# Designing a minibinder against PasA

The target was the PasA protein from Gammaproteobacteria.

Target sequence: MTSVARTNQLLYQAELLLALGADARTEEVNRDEHATARRMALEEAALGQLELALNALLREVAEHTDLTHDDWRAWLQATSVPVAELERLRSLADDAESWLAMLLERLRALHGDEGAARREAPRRLIASAGEPTLAETLRWCHREFRALLPSLREGSSEW

Starting binder sequence: SRPSFKEIIKMAYELAWEAIEKYMDDNDDDDDDDDDRDRRYRRYRQNFERLVAALSIELYRYLNR

Modelled complex:
């Protein structure tokens, strides 16, 4: 499987989970015994697949270099990077208002003791508080992630 | 109380299947032949196993803490 195909597959898996997660928030209102746990699991699994997709993208953009790293922490913290696409991703990650900065914040929470998902009330209560839900944030991140790919891949497809 | 490991795995299977089924229903307007269906099934099977693994981990985390 090519590096491009791997990145795409992981984003597709996130998409599957996010689509069902929207239904799970509706079902959570019905107060079924495990509905909250199912919704939280769908959201965190989607976030996990986005993490895998991010790691795959970093390997994809560095594919023709000698650089290897285990995960996005290592890739984004390295001090010297002679790859324009990786520099672009780092700049994006350093922009606190970007989708990537938000994704990384949620990934830090995912790996914490409490996880990224919350036992929060339905969307209506969250919207009145003015903060996006995890699901809303992840859908935004997924959309922007997919939207970024063509421009990152332009340089590698010039021939 | 807390579900057993077997119950968690079953729940993960059900959710993964629901996710794939919803996506297929939302995108079921293509005119496939048998060869196209076989290719889609193989792709979905690979994704199904991935989704089960991811969901099992998260369900265990939230149902057993």
């Amino acid at each position: 499987m090519t590096s491009v195909a791997r990145t795409n597959q992981l984003l597709y898996q996130a998409e599957l989970l996010l689509a069902l997660g929207a239904d799970a928030r509706t079902e959570e209102v019905n107060r079924d015994e495990h509905a909250t746990a199912r919704r939280m699991a769908l959201e965190e699994a989607a976030l996990g697949q986005l993490e895998l997709a991010l790691n795959a993208l970093l390997r994809e953009v560095a594919e023709h270099t000698d650089l290897t790293h285990d995960d996005w922490r290592a890739w984004l913290q390295a001090t010297s990077v002679p790859v324009a696409e990786l520099e672009r991703l780092r700049s994006l990650a350093d922009d606190a208002e970007s989708w990537l900065a938000m994704l990384l914040e949620r990934l830090r929470a995912l790996h914490g003791d409490e996880g990224a998902a919350r036992r929060e009330a339905p969307r209506r209560l969250i919207a009145s508080a003015g903060e996006p839900t995890l699901a809303e944030t992840l859908r935004w991140c997924h959309r922007e992630f997919r939207a970024l790919l063509p421009s990152l891949r332009e340089g590698s497809s010039e021939w | 109380s807390r579900p057993s490991f077997k119950e968690i795995i079953k729940m993960a299977y059900e959710l993964a299947w629901e996710a794939i089924e919803k996506y297929m229903d939302d995108n079921d307007d293509d005119d496939d032949d048998d060869d196209d269906r076989d290719r889609r099934y193989r792709r979905y099977r690979q994704n199904f196993e991935r989704l089960v693994a991811a969901l099992s981990i998260e369900l265990y985390r939230y149902l057993n803490r």

Every structure here is a computed model, and every binding outcome is a prediction drawn from those models, not a measurement.

## Round 1: Y23K and L55D

Together, Y23K and L55D were expected to reduce affinity sharply. Binder Y23 had rested against target Y12, E15 and L16, and binder L55 against target L17, A41 and L42. The variant could not be placed reliably. A charged aspartate probably suited that nonpolar patch poorly, though either mutation could have contributed.

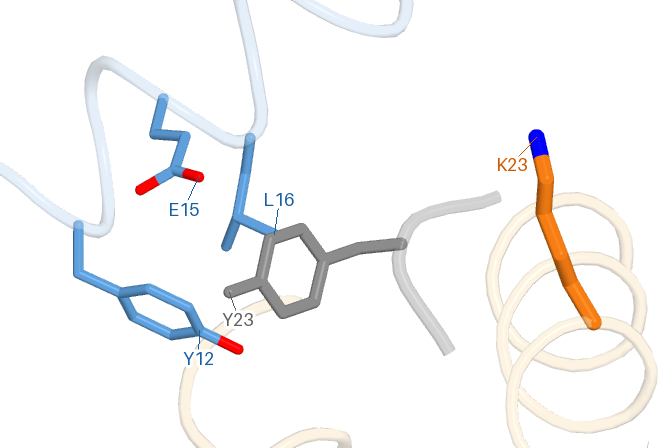
Y23K laid onto the earlier pose, with the old side chain gray, the new one orange, and target Y12, E15 and L16 blue. Here and below, any dashes link polar atoms that lie close in one sampled model; the description keeps to bonds found in a majority of the models.

## Round 2: M11V and A54L

The pair M11V and A54L was predicted to reduce affinity greatly. Binder M11 had lain against target H34 and R38, while binder A54 grazed target A45 and Q49. Valine may have been too short or leucine too bulky, but no dependable complex emerged to show which.

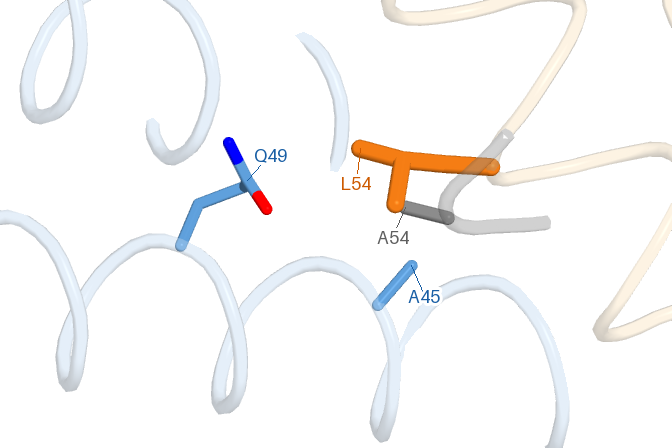
A54L beside target A45 and Q49.

## Round 3: L15M and Y23L

With L15M and Y23L, expected affinity fell. Binder L15 had contacted target R38, and the binder's Y23 ring had covered target Y12, E15 and L16. Both replacements were hydrophobic, so shape may have mattered too, although the variant's placement was uncertain.

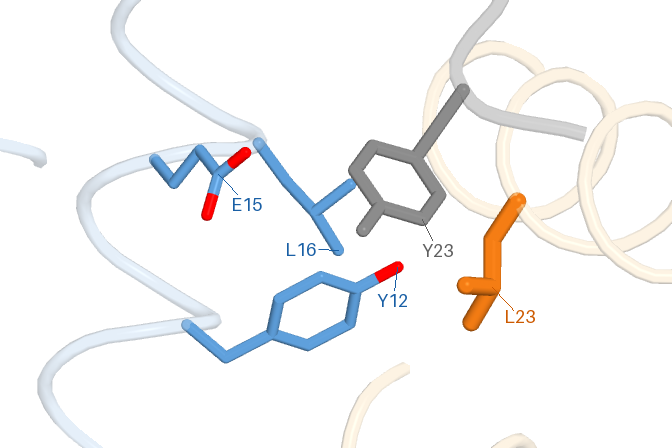
Y23L with target Y12, E15 and L16.

## Round 4: E58Q

E58Q was expected to enhance affinity greatly. Binder E58 had sat against target A41, E44 and A45, putting two negative charges close together. Glutamine, similar in size but neutral, kept those contacts and probably relieved the repulsion.

Elsewhere, binder Y23 gained contact with target A19 and L20, and binder L15 with L20, while binder K22 lost its packing in that area. This variant became the parent sequence.

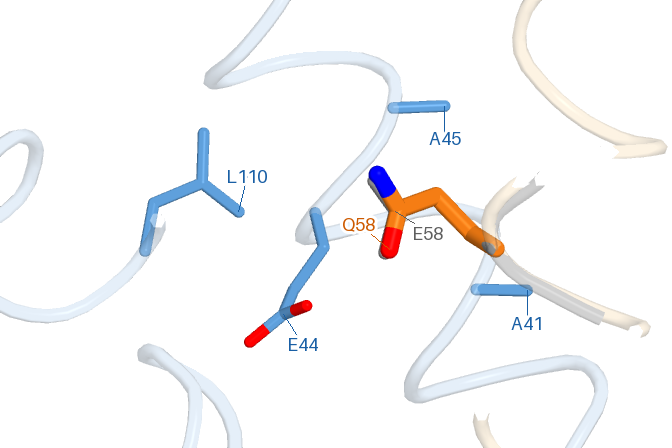
E58Q among target A41, E44, A45 and L110.

## Round 5: R50G and L63I

Combining R50G with L63I was predicted to enhance affinity. Binder R50 had leaned on target Q13 and Q49, which glycine only brushed. Binder L63 had met target H34 and A37, whereas isoleucine found no lasting partner.

Meanwhile, binder A54 settled against target Q49, and binder Y62 gained hydrogen bonds to target E33 and R119. Losses included the salt bridge from binder R61 to target E44. Removing a bulky arginine may have let the second helix seat differently, but neither mutation was tested alone. Both were carried into the parent sequence.

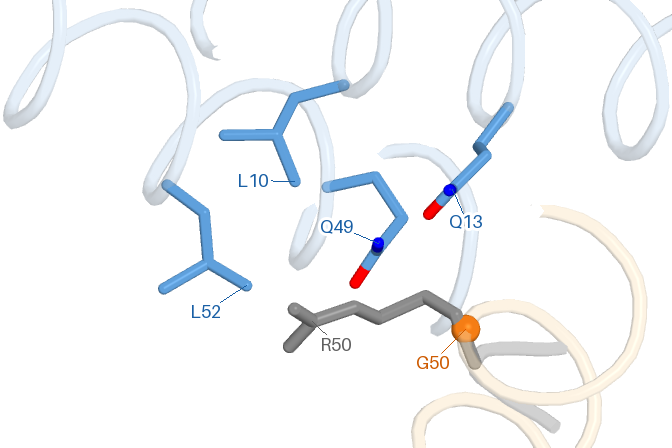
R50G near target L10, Q13, Q49 and L52.

## Round 6: D35E

D35E was expected to reduce affinity. Neither side chain held a contact with the target, yet binder Y23 moved toward target Y12, giving up target A19, L20 and a hydrogen bond to D23. That shift may have been costly, but the contacts did not explain how the mutation caused it.

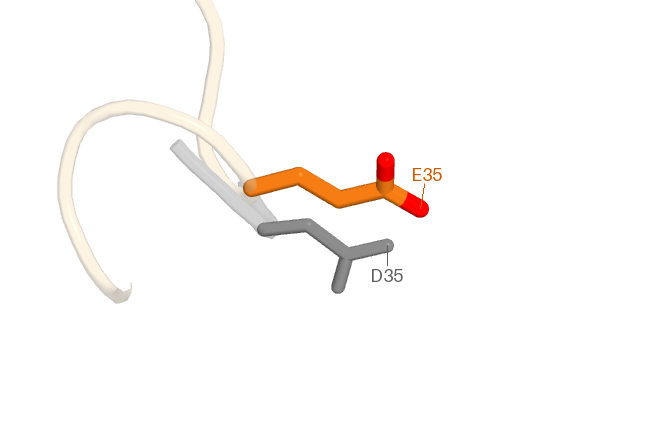
D35E with the old binder laid onto the new pose and no target residue close enough to draw.

## Round 7: E18L and L51D

Introducing E18L and L51D brought a steep drop in predicted affinity. Binder E18 had touched target L20 and formed a salt bridge with target R38, despite lying near the target's acidic E27. Binder L51 had nestled among target Q13, L16 and L17. No reliable complex was obtained, but losing the bridge and pushing a charge against leucines were both plausible costs.

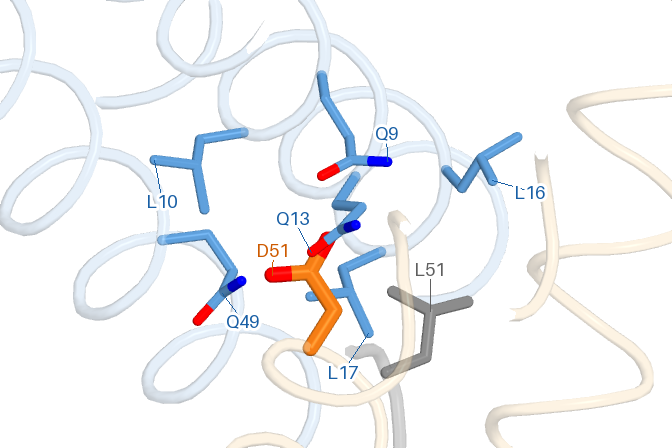
L51D laid onto the earlier pose, with target residues including Q13, L16 and L17.

## Round 8: R65G

On its own, R65G was expected to reduce affinity substantially. The binder's terminal arginine had formed a salt bridge with target E44, and glycine offered nothing in its place. Binder Y23 also left target A19, L20 and D23. As in round 4, the charge placed near target E44 appeared to matter.

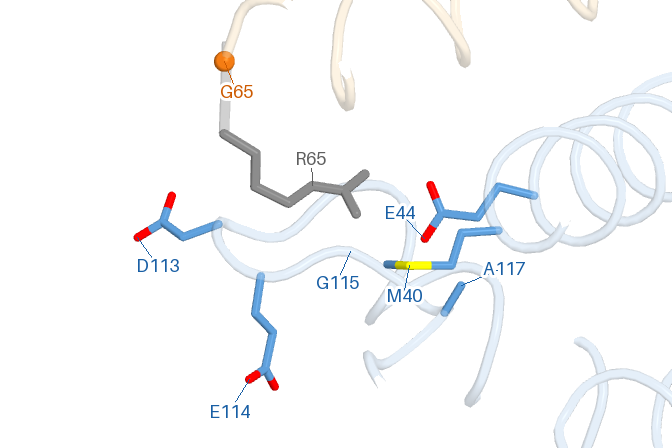
R65G with target M40, E44 and loop residues including D113 and E114.

## Round 9: R43L and L59A

R43L and L59A together were predicted to reduce affinity sharply. Binder R43 had lain along target Y12, a contact leucine did not keep. Binder L59 had pressed against target A41, which alanine scarcely reached, and binder Y23 again lost target A19, L20 and D23. Both shorter side chains probably covered the target less well, though their effects could not be separated.

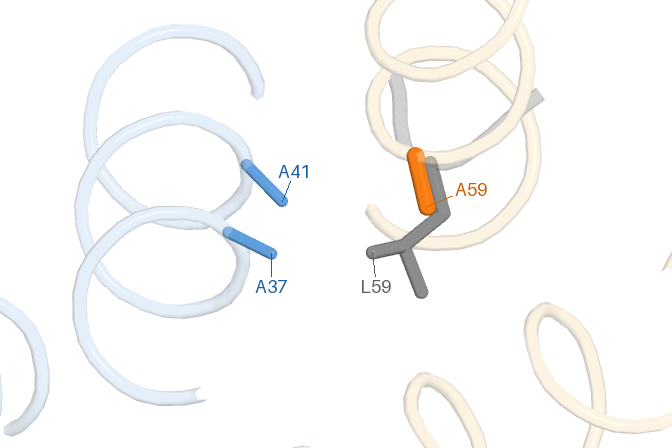
L59A opposite target A37 and A41.

## Round 10: R37K

R37K left expected affinity about the same. Neither residue engaged the target consistently, and the swap preserved the positive charge. The parent sequence kept R37.

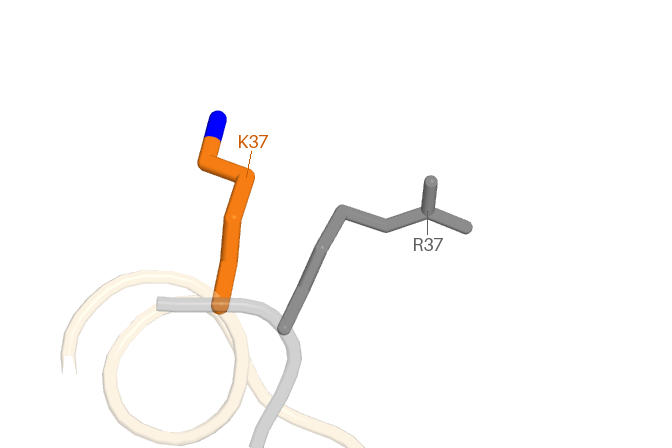
R37K, with no target residue near enough to show.

## Round 11: P3L and D28P

The mutations P3L and D28P were expected to reduce affinity. Neither binder loop position had held the target before. The new leucine reached target H34, while the new proline stayed clear of the interface, and binder Y23 lost target A19, L20 and D23. Proline restricts the backbone and may have disturbed the loop following Y23, although this pair alone could not establish that.

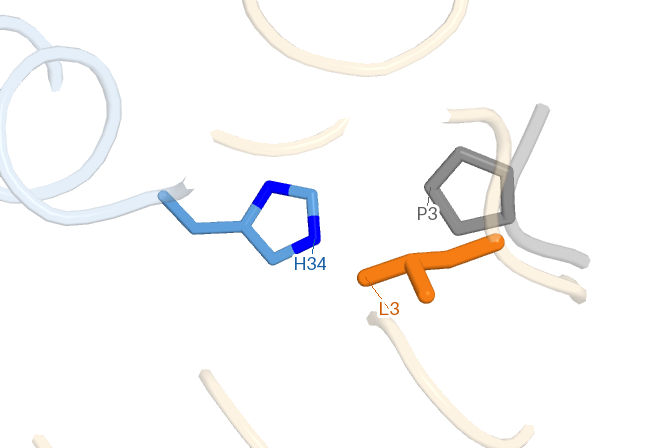
P3L next to target H34.

## Round 12: R61H

Predicted affinity was essentially unchanged by R61H. Binder R61 had donated a hydrogen bond to the backbone of target L110, while histidine made no persistent contact. That bond therefore seemed dispensable, but the mutation was not adopted.

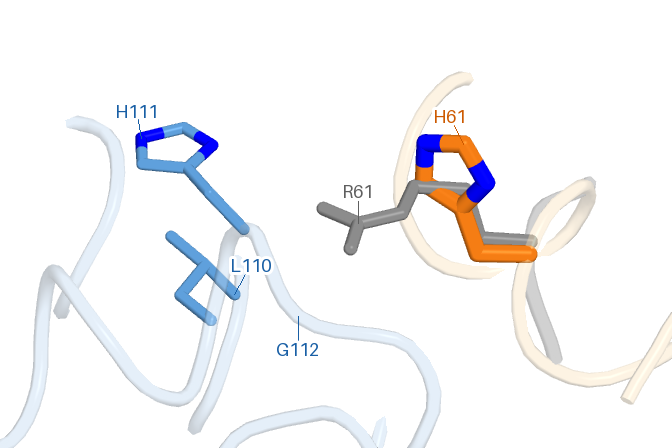
R61H beside target L110, H111 and G112.

## Round 13: L15R and D25N

L15R with D25N was expected to reduce affinity greatly. Binder L15 had rested on target R38, and binder D25 had made a backbone hydrogen bond with target Y12. The variant had no trustworthy placement. Repulsion between two arginines was a reasonable suspect, since asparagine could in principle keep a backbone bond, but neither mutation was isolated.

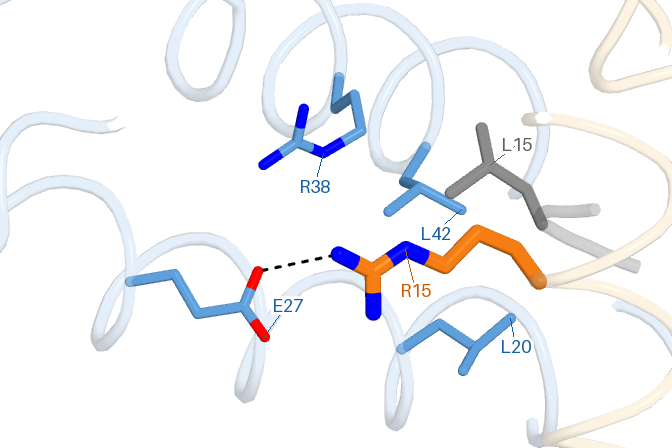
L15R with target L20, E27, R38 and L42.

## Round 14: P3L

P3L alone was expected to have little effect on affinity. Leucine again reached target H34, which proline had not, while binder Y62 lost its hydrogen bonds to target E33 and R119. The decline in round 11 thus probably came from D28P or from the combination. The parent sequence stayed as it was.

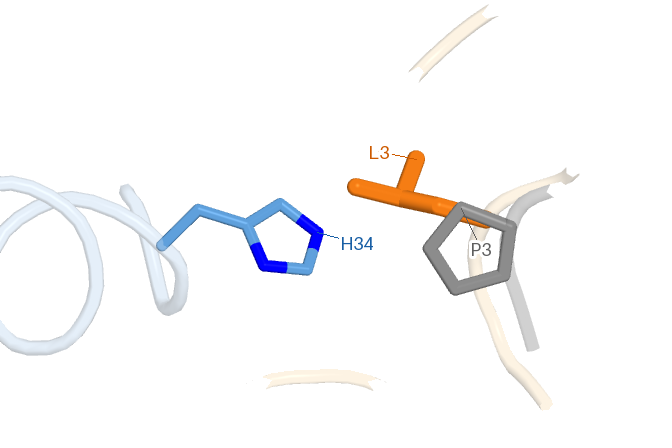
P3L and the target's H34.

## Round 15: S4T

With S4T, predicted affinity held steady. Serine and threonine are both small and polar, and neither kept contact with the target. The mutation was not carried forward.

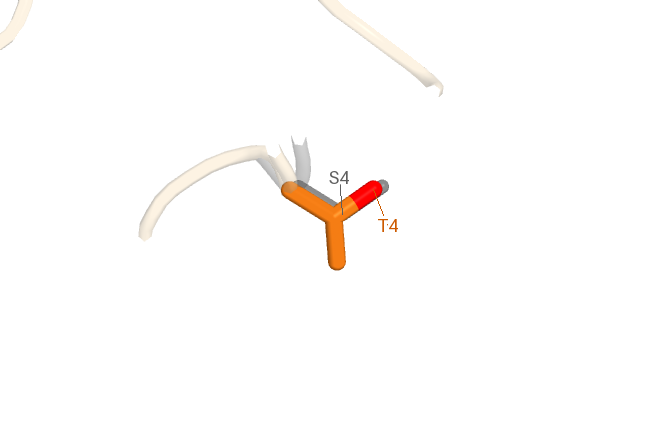
S4T, with no target residue within drawing range.

## Round 16: D35E and Q46E

Pairing D35E with Q46E was expected to reduce affinity. Binder Q46 had formed a hydrogen bond with target Q9, which glutamate only skimmed. Binder position 35 remained off the interface, and Y23 again shifted toward target Y12. Because D35E had been unfavorable alone, the cost of Q46E remained unclear.

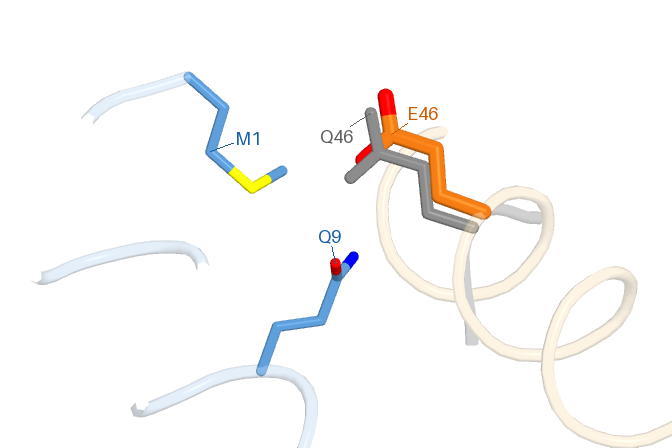
Q46E near target M1 and Q9.

## Round 17: Y23R and N47Y

Y23R and N47Y were predicted to reduce affinity. At binder position 23, arginine traded target A19, L20 and D23 for Y12, L16 and a salt bridge with E15. Binder N47 had made a hydrogen bond to target Q13, whereas tyrosine spread across target Q9, Y12, Q13 and L16.

However, binder M24 and D25 lost contacts with target Y12, and binder Q46 lost its bond to target Q9. The new interactions apparently did not repay those they displaced.

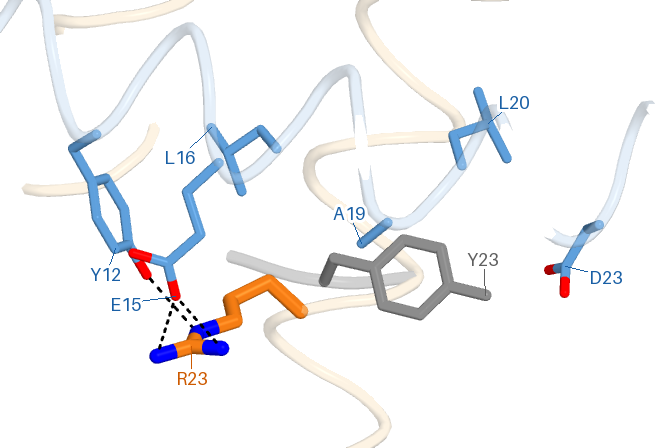
Y23R among target Y12, E15, L16, A19, L20 and D23.

## Round 18: D26E

D26E made no appreciable difference to expected affinity. This binder loop position stayed acidic and had no regular target partner in either form, so the parent sequence was retained.

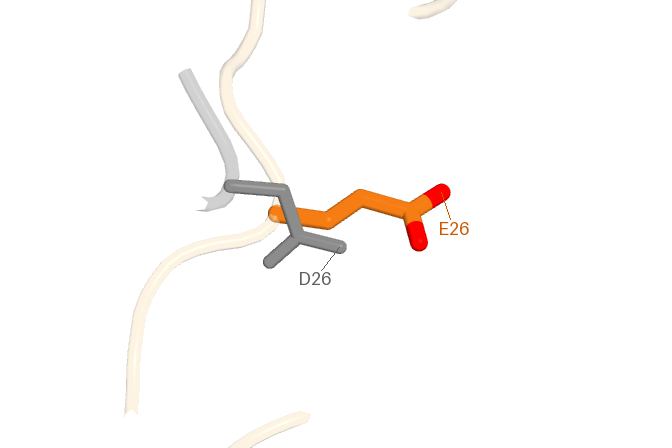
D26E, with no target residue close enough to appear.

## The resulting design

The best design came from round 5 and carried R50G, E58Q and L63I. Its interface was modeled with confidence, and its predicted affinity was far above that of the starting binder.

Final binder sequence: SRPSFKEIIKMAYELAWEAIEKYMDDNDDDDDDDDDRDRRYRRYRQNFEGLVAALSIQLYRYINR

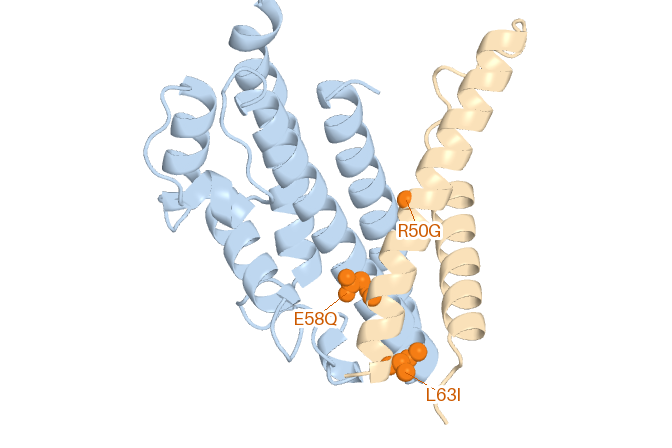
The final complex, with the target pale blue, the binder pale orange and side chains that differ from the start as orange spheres.

## What PasA wants from a binder

The clearest preference concerned target E44. The predictions favored neutral glutamine over glutamate at binder position 58, and an arginine at 65 to form a salt bridge.

They also favored keeping binder leucines 15, 51, 55 and 59 against the surface formed by target L16, L17, R38, A41, L42 and A45. Variants that put a charge at 15, 51 or 55, or shrank 59, fared badly, though each carried a second mutation. Small residues at binder positions 50 and 54 were likewise supported only by paired mutations.

At binder position 23, the models preferred tyrosine lying on target A19 and L20 and bonding to D23, an arrangement lost in many unfavorable variants. Conservative swaps away from the interface were usually neutral, with D35E the exception. Overall, the predictions favored avoiding acids beside target E44, charges on the nonpolar patch, and new contacts that displace established ones.